# Fitting an antibody to a glutaredoxin domain

How does a binder cover a greasy patch while also satisfying the charges around it? This site on a glutaredoxin domain-containing protein from Bacteroidota sets tryptophan, phenylalanine and leucine among lysines and acidic side chains, which are costly to strip of water.

The target sequence is: MPQLELYGTDWCTKSSALRNYMQSKWIIFKDFNVEKDEAAADRVRALYDGKLKFPTVKYGEQFLKNPNFKELNEFLKQHGIGE

The starting antibody Fv is: VH: QVQLVQSGAEVKKPGSSVKVSCKASGGSDDDDEISWVRQAPGQGLEWMGWIDVDNGITNYAQKFQGRVIITADESSNTAYMELNSLKSEDTAVYYCAKKDYYIETEDGTIFINALLIWGQGTMVTVSS VL: DIVLTQTPLSLPVSLGDQASISCRSSQSLLNKDGNTFFHWYLQKPGQSPKLLIYKVSNRLSGVPDRFSGSGSGTDFTLKISRVEAEDLGVYFCSQSYSIDQITFGAGTKLELK

Predicted complex (target, then binder):
């Protein structure tokens, strides 16, 4: 079973919003800091033709670039996460 | 390179509203955040708020809460700032500016979180 | 809100002088991840503001090396080793430490005596 992943930074407003939202709903995820973790940054660059786009939410081979809460909820439901 | 081009000068009466546009051109699909900053004649810079162009989420400075509406049209790469209930104190040049989270250099990625690209400014004059 | 206090507000100089501008923050701008999102902008007469120095001490590409930024925590300084005519204008310090808010100092007008 893949694990839900969040790629972002500690200071980015968009990253913080997604992190706080998922934590408030008791959703389990791995939190990767693309500023401090070069391997995580490279995984994100691989998704976007070398561009470092964050925040990114990823589950297995599926990912979302900078989702709002509605898009995030649809993604989580699609993968049976947090029900 | 990204350029921000703003709509032209406006003259408004007290109590009315103004809507200034800010069109992004020349860039890639790296549209992140557009901030609005104003400058009254002979005064300093005052940050008003920002919008995440991708998802429409906004954040306003407390001073402007309830009077400012920042919107974006992703299809035209244009952000808008609307200021309601205008007073003479709102006479200012209004700037849009793009906040970049990072830049790419020969030596790698640098995380900056700064207003890198600014529009030319839009003069809004509020008078009777 | 984080308040940035610039001094002086007006700085008359002769060309070739050394100039020094101070900015003090009402609270530390050191993030838990080690970043200090404190910046200097220059607004030349009749122009929009432009980023000059990012993250305290880093010159943006194309900014001459006569400009240097320093400081940490709450106290920051911009120095110009030899002022040239193209350096005249208003300098603003700015913080983006708070992920939700941006604030500016009041500005320092660098002008000829």
């Amino acid at each position: 079973m893949p694990q839900l992943e969040l790629y972002g930074t500690d200071w980015c407003t968009k990253s913080s919003a997604l992190r706080n939202y998922m934590q408030s709903k008791w959703i389990i995820f791995k939190d990767f800091n693309v500023e401090k973790d070069e391997a995580a940054a490279d995984r994100v660059r691989a998704l976007y033709d070398g561009k470092l786009k964050f925040p990114t939410v990823k589950y297995g081979e599926q990912f979302l670039k900078n989702p709002n809460f509605k898009e995030l909820n649809e993604f989580l439901k699609q993968h049976g996460i947090g029900e | 390179q990204v350029q921000l081009v703003q709509s032209g000068a406006e003259v408004k009466k007290p109590g009315s509203s103004v809507k200034v546009s800010c069109k992004a051109s020349g860039g890639s699909d790296d549209d992140d955040e557009i901030s609005w900053v104003r400058q009254a004649p002979g005064q300093g810079l005052e940050w008003m708020g920002w919008i995440d162009v991708d998802n429409g989420i906004t954040n306003y400075a407390q001073k402007f809460q309830g009077r400012v509406i920042i919107t974006a049209d992703e299809s035209s790469n244009t952000a808008y700032m609307e200021l309601n209930s205008l007073k003479s104190e709102d006479t200012a040049v209004y700037y849009c500016a793009k906040k970049d989270y990072y830049i790419e250099t020969e030596d790698g990625t640098i995380f900056i979180n700064a207003l890198l690209i600014w529009g030319q400014g839009t003069m809004v004059t509020v008078s009777s | 809100d984080i308040v940035l206090t610039q001094t002086p507000l007006s700085l008359p100089v002769s060309l070739g002088d050394q100039a020094s501008i101070s900015c003090r923050s009402s609270q530390s701008l050191l993030n838990k991840d080690g970043n200090t999102f404190f910046h200097w902008y220059l607004q030349k007469p009749g122009q929009s503001p432009k980023l000059l120095i990012y993250k305290v001490s880093n010159r943006l590409s194309g900014v001459p090396d006569r400009f240097s930024g320093s400081g940490s925590g709450t106290d920051f300084t911009l120095k110009i080793s030899r002022v040239e005519a193209e350096d005249l204008g208003v300098y603003f310090c700015s913080q983006s430490y708070s992920i939700d808010q941006i604030t500016f100092g009041a500005g320092t007008k660098l002008e000829l005596k």

Every structure and every effect on binding here is computed rather than measured, reflecting a model's judgment of the interface. Numbering runs sequentially along each chain. Antibody residues are marked VH or VL, and unmarked residues belong to the target. Each round modifies the running best, initially the starting design.

## Round 1

What follows from changing VH aspartate 32 to tyrosine and VH tyrosine 102 to phenylalanine?

Result: Predicted binding is about the same, and the running best stands. VH Asp32 only grazes Lys14, and its replacement finds no lasting partner. In CDR-H3, VH Phe102 still rests against Leu52 and Phe54 but loses the hydrogen bond to the Leu52 backbone, suggesting that the hydroxyl is dispensable here.

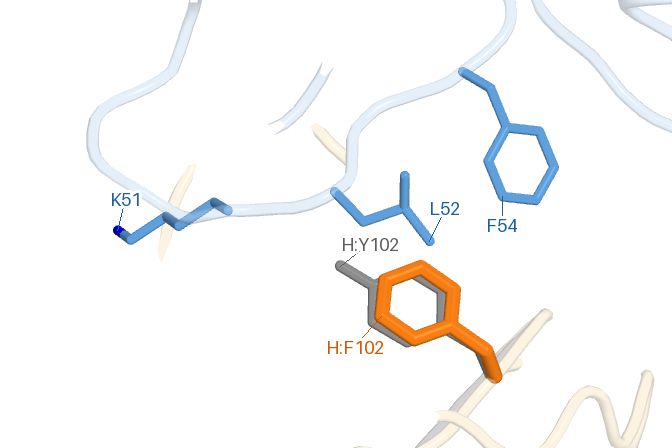
VH tyrosine 102 to phenylalanine beside Lys51, Leu52 and Phe54, with the old side chain gray, the new one orange and target residues blue. Dashes in these pictures mark polar contacts in a single prediction; a bond that most other predictions lack is treated as absent in the text.

## Round 2

What about VH aspartate 29 to alanine with VL aspartate 100 to lysine?

Result: The prediction is essentially level, so neither change is kept. VH Asp29 brushes Lys53 and Lys65, VL Asp100 brushes Thr13, and neither replacement holds a contact. Such peripheral charges appear to contribute little.

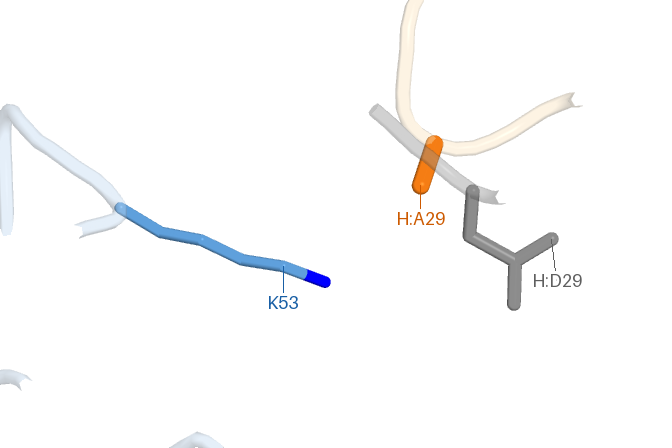
VH aspartate 29 to alanine, near Lys53.

## Round 3

How does the design respond to VH asparagine 113 to phenylalanine and VL aspartate 33 to glycine?

Result: It is less likely to bind, by the model, and is set aside. VH Phe113 lies against Trp11, as the asparagine does. VL Gly33 removes a negative charge near Asp10 and Glu35, which ought to ease repulsion, and only skims Trp11. Elsewhere, contacts with Lys14 and Asn66 are both gained and lost. The contacts do not clearly explain the decline.

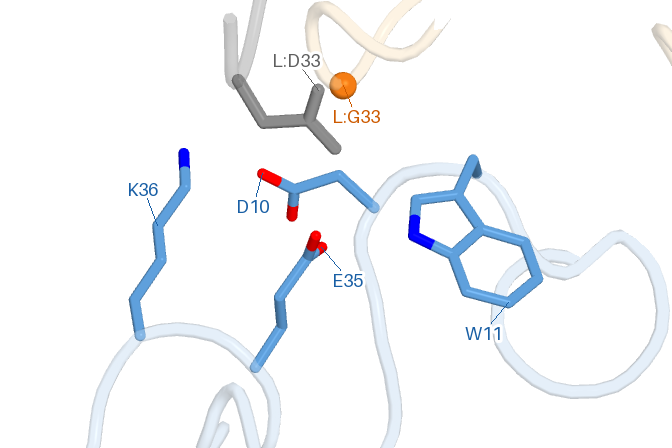
VL aspartate 33 to glycine, with Asp10, Trp11, Glu35 and Lys36.

## Round 4

What happens on changing VH serine 28 to isoleucine and VH phenylalanine 111 to glycine?

Result: The pair is predicted to weaken binding greatly and is dropped. The model can no longer place the antibody with confidence. In the running best, VH Ser28 has no stable contact, whereas VH Phe111 nestles among Trp11, Val34, Glu35, Leu52 and Phe54. Losing the ring that covers this largely nonpolar patch is the likelier cause.

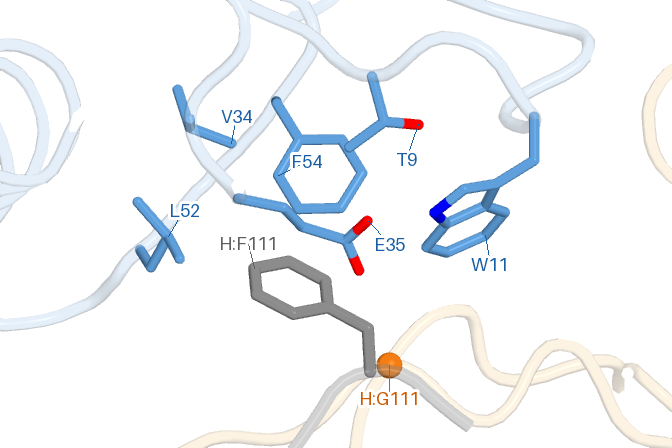
VH phenylalanine 111 to glycine, among Trp11, Val34, Glu35, Leu52 and Phe54.

## Round 5

In CDR-H2, what comes of VH aspartate 54 to threonine and VH asparagine 55 to glycine?

Result: The design is about as likely to bind, by the model, and the running best stays. VH Thr54 gives up a salt bridge to Lys65 and a hydrogen bond to Asn66, while VH position 55 meets the target only lightly either way. Perhaps those polar bonds barely repay the cost of displacing water.

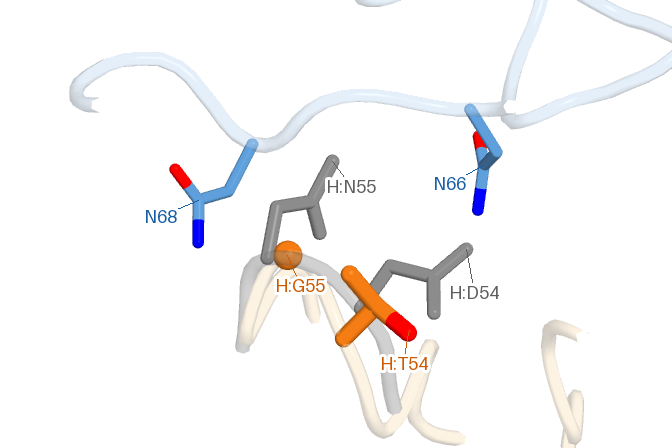
VH aspartate 54 to threonine and VH asparagine 55 to glycine, overlaid near Asn66 and Asn68.

## Round 6

What if VH aspartate 32 to tyrosine comes with VL aspartate 100 to histidine?

Result: Predicted binding hardly moves, and neither change carries forward. Faint contacts with Lys14 and Thr13, respectively, disappear, and neither ring settles on the target. Both positions again look tolerant.

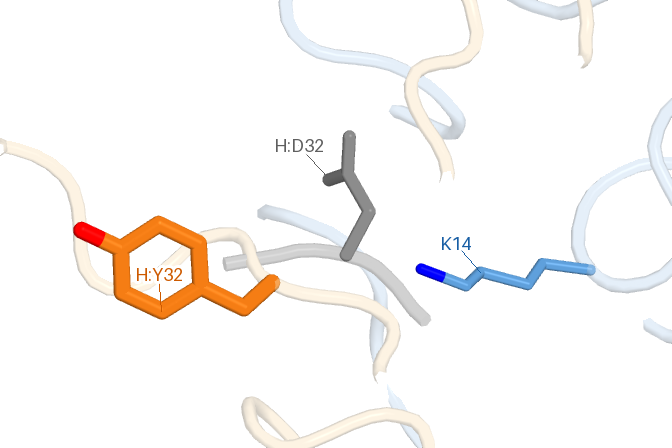
VH aspartate 32 to tyrosine, near Lys14.

## Round 7

Where do VH threonine 109 to aspartate and VL phenylalanine 37 to aspartate leave the design?

Result: It comes out behind in the prediction and is discarded. VH Asp109 turns a hydrogen bond with Arg45 into a salt bridge, and other bridges form to Lys65 and Glu35. However, VL Asp37 scarcely reaches Trp11, which the phenylalanine covers, and VH Tyr102 loses its bond to Leu52. The added charge pairs seem unable to make up for the lost aromatic packing.

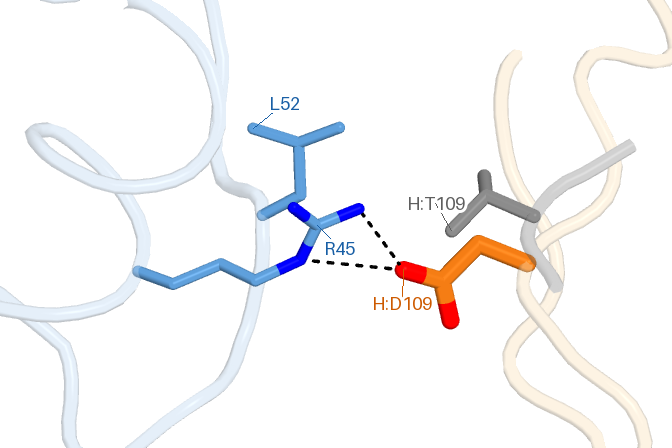
VH threonine 109 to aspartate, with Arg45 and Leu52.

## Round 8

What is the effect of VH isoleucine 57 to leucine and VL isoleucine 99 to alanine?

Result: The pair is predicted to strengthen binding, giving a new running best. VH position 57 has no steady contact in either form. In CDR-L3, VL Ala99 keeps the isoleucine's contact with Trp11 but releases Thr13. Meanwhile, VH Asn55 bonds to the Asn66 backbone and VL Asp33 settles against Trp11. The smaller side chain may let the antibody seat better, though neither change is tested alone.

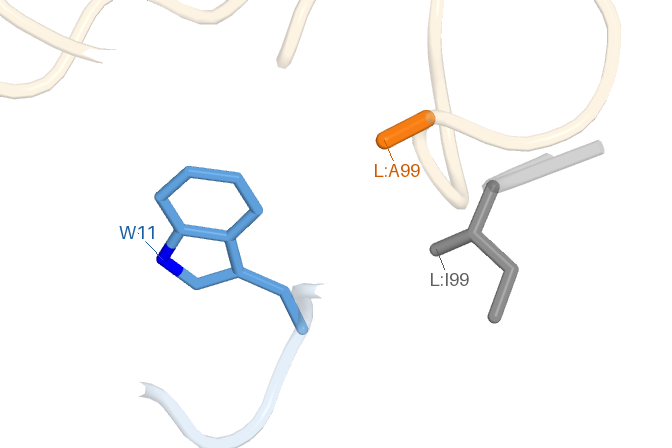
VL isoleucine 99 to alanine, overlaid beside Trp11.

## Round 9

How do VH aspartate 29 to threonine and VL alanine 99 to serine fare?

Result: The design comes out ahead in the prediction, and both changes join the running best. VH position 29 has no firm partner before or after. VL Ser99 trades the alanine's packing against Trp11 for a light touch on Thr13. A small hydroxyl group plausibly suits that polar neighbor, but so faint a contact leaves the gain largely unexplained.

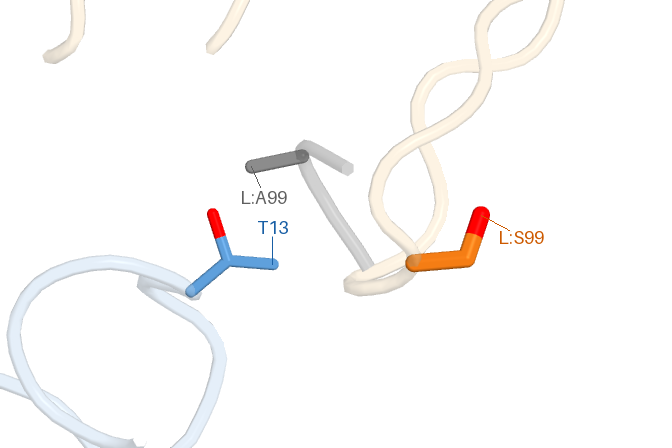
VL alanine 99 to serine, overlaid beside Thr13.

## Round 10

What should we expect from VH aspartate 54 to glutamine and VH asparagine 55 to tyrosine?

Result: These changes are predicted to diminish binding sharply and are not kept. Both new residues hydrogen-bond to Asn66, and VH Tyr55 spreads beyond the asparagine's reach to Lys14, Leu18 and Pro67. The salt bridge from VH position 54 to Lys65 goes, as does the bond from VH Asp52 to Asn66. Since round 5 loses that bridge harmlessly, crowding by larger side chains is the more plausible explanation.

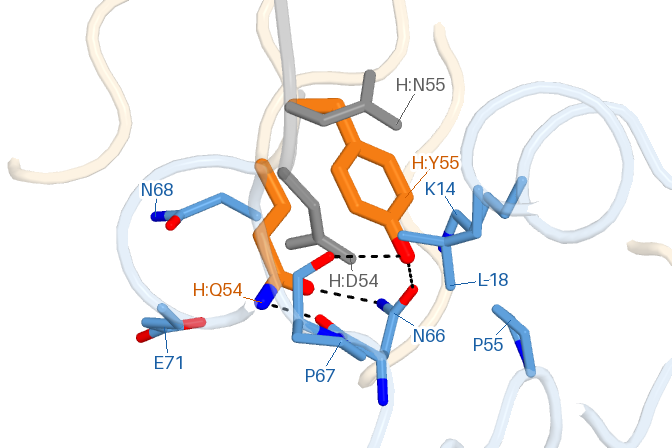
VH aspartate 54 to glutamine and VH asparagine 55 to tyrosine, overlaid near Lys14, Leu18, Asn66, Pro67 and Asn68.

## Round 11

And VH aspartate 30 to glutamate together with VL phenylalanine 37 to tyrosine?

Result: By the model, this design is far less likely to bind, so the running best holds. VH Asp30 forms salt bridges with Lys53 and Lys65, and the longer glutamate keeps neither. VL Tyr37 stays against Trp11 and adds hydrogen bonds to it and Glu35, but VL Asp33 loses its packing against Asp10 and Trp11. Either modest extension could be upsetting a close fit.

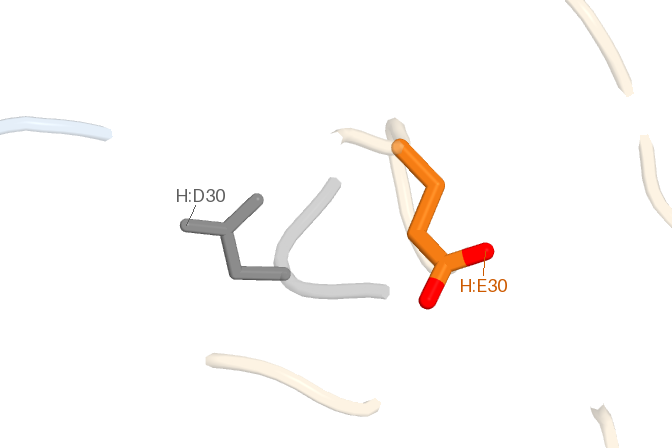
VH aspartate 30 to glutamate, overlaid, with no target residue near enough to draw.

## Round 12

What do VH phenylalanine 111 to tyrosine and VL asparagine 31 to lysine bring?

Result: They are predicted to weaken binding and are left out. VH Tyr111 retains most of the ring's contacts but swaps packing against Val34 for a bond to its backbone. VL Lys31 leans on Trp11, which the asparagine only grazes, while VL Asp33 again loses its packing there and at Asp10. Burying a hydroxyl or setting a charge beside Trp11 may cost more than it returns.

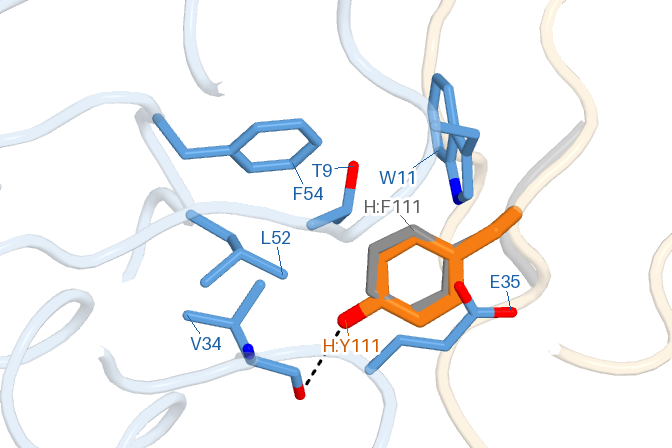
VH phenylalanine 111 to tyrosine, among Trp11, Val34, Glu35, Leu52 and Phe54.

## Round 13

How does the interface take VH aspartate 52 to asparagine and VH glutamate 104 to tryptophan?

Result: The design falls far behind in the prediction and is dropped. No reliable arrangement of the complex emerges. In the running best, VH Asp52 forms a salt bridge with Lys14 and a hydrogen bond with Asn66, while VH Glu104 just reaches Arg45. Neutralizing a partner of Lys14 is a reasonable suspect, but the bulky tryptophan could also disturb CDR-H3.

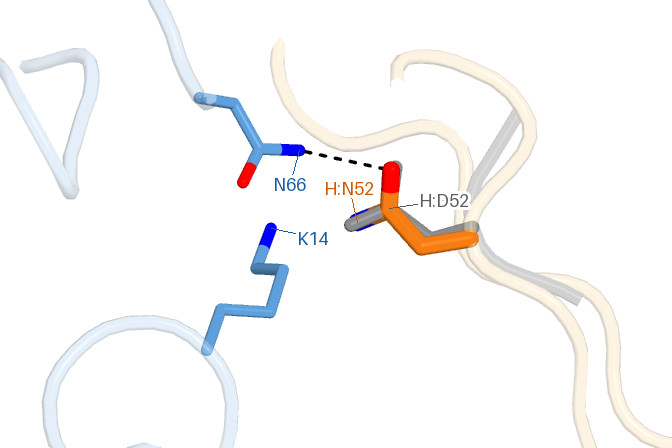
VH aspartate 52 to asparagine, with Lys14 and Asn66.

## Round 14

What results from VH tyrosine 102 to glycine and VL aspartate 33 to tyrosine?

Result: Binding is predicted to diminish greatly, and the running best remains. VH Gly102 loses both the packing and the backbone bond at Leu52. VL Tyr33 removes a like-charge pairing and bonds to Asp10, but forfeits a salt bridge to Lys36 and contact with Trp11. Read alongside round 1, this suggests that the ring at VH position 102 matters more than its hydroxyl, although the VL change may share the blame.

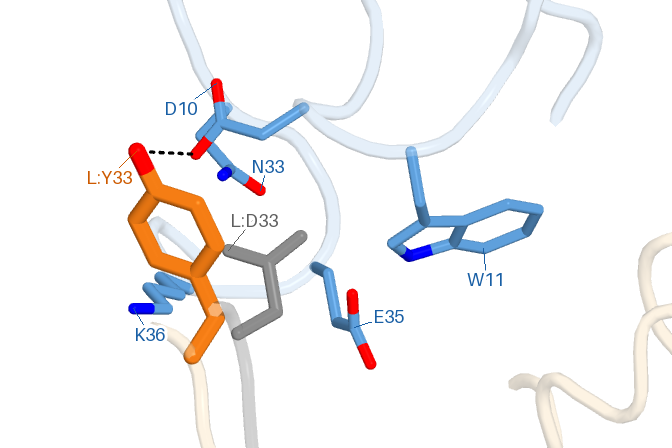
VL aspartate 33 to tyrosine, with Asp10, Trp11, Glu35 and Lys36.

## Round 15

What happens with VH tyrosine 101 to asparagine and VL asparagine 31 to phenylalanine?

Result: The pair is predicted to boost binding and enters the running best. VH Asn101 stays against Trp11 and Phe54 while letting go of Cys12 and Lys14. VL Phe31 turns a glancing contact into packing against Asp10 and Trp11, though VL Asp33 loses its hold on Trp11 and Lys36. The new ring may cover the tryptophan better, or the smaller VH residue may ease the fit.

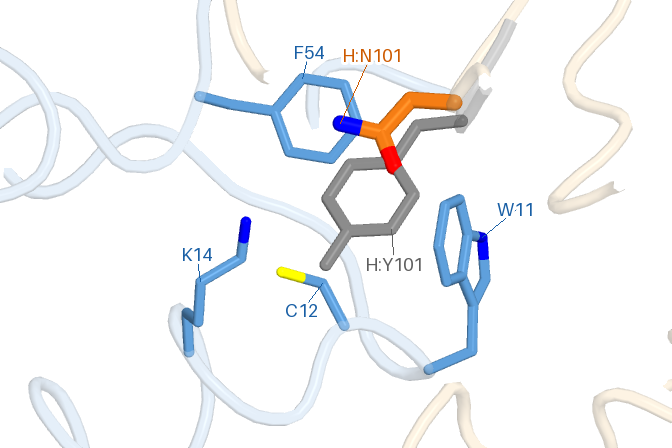
VH tyrosine 101 to asparagine, with Trp11, Cys12, Lys14 and Phe54.

## What does this target want?

The overall best design is: VH: QVQLVQSGAEVKKPGSSVKVSCKASGGSTDDDEISWVRQAPGQGLEWMGWIDVDNGLTNYAQKFQGRVIITADESSNTAYMELNSLKSEDTAVYYCAKKDNYIETEDGTIFINALLIWGQGTMVTVSS VL: DIVLTQTPLSLPVSLGDQASISCRSSQSLLFKDGNTFFHWYLQKPGQSPKLLIYKVSNRLSGVPDRFSGSGSGTDFTLKISRVEAEDLGVYFCSQSYSSDQITFGAGTKLELK

It carries VH Thr29, VH Leu57, VH Asn101, VL Phe31 and VL Ser99. By the model, it is far more likely to bind than the start, and its interface is confidently predicted.

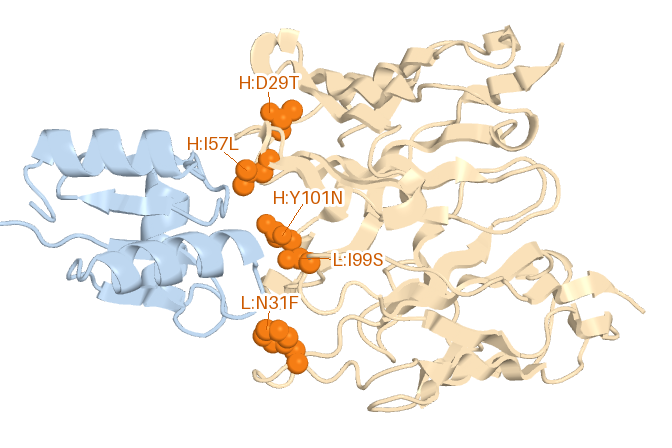
The final complex, with the target pale blue, the antibody pale orange and side chains that differ from the start as orange spheres.

Because the changes come in pairs, preferences at single positions are inferences. The predictions favor aromatic cover for the nonpolar patch: VH Phe111 among Trp11, Val34, Leu52 and Phe54, a ring at VH position 102 against Leu52, and VL Phe31 and VL Phe37 against Trp11.

Around that core, they favor short acids facing lysines, with VH Asp52 at Lys14 and VH Asp30 near Lys53. Compact polar residues complete the fit, including VH Asn55, VH Asn101 and VL Ser99, which hydrogen-bonds to Thr13 in the final model.

They disfavor stripping the rings from VH positions 102 and 111 or VL position 37, adding hydroxyls to VH Phe111 or VL Phe37, and enlarging VH positions 54 and 55 together. Both designs that replace VL Asp33 also fall behind, despite its acidic neighbors. Here, extra hydrogen bonds and salt bridges do not by themselves mean stronger predicted binding.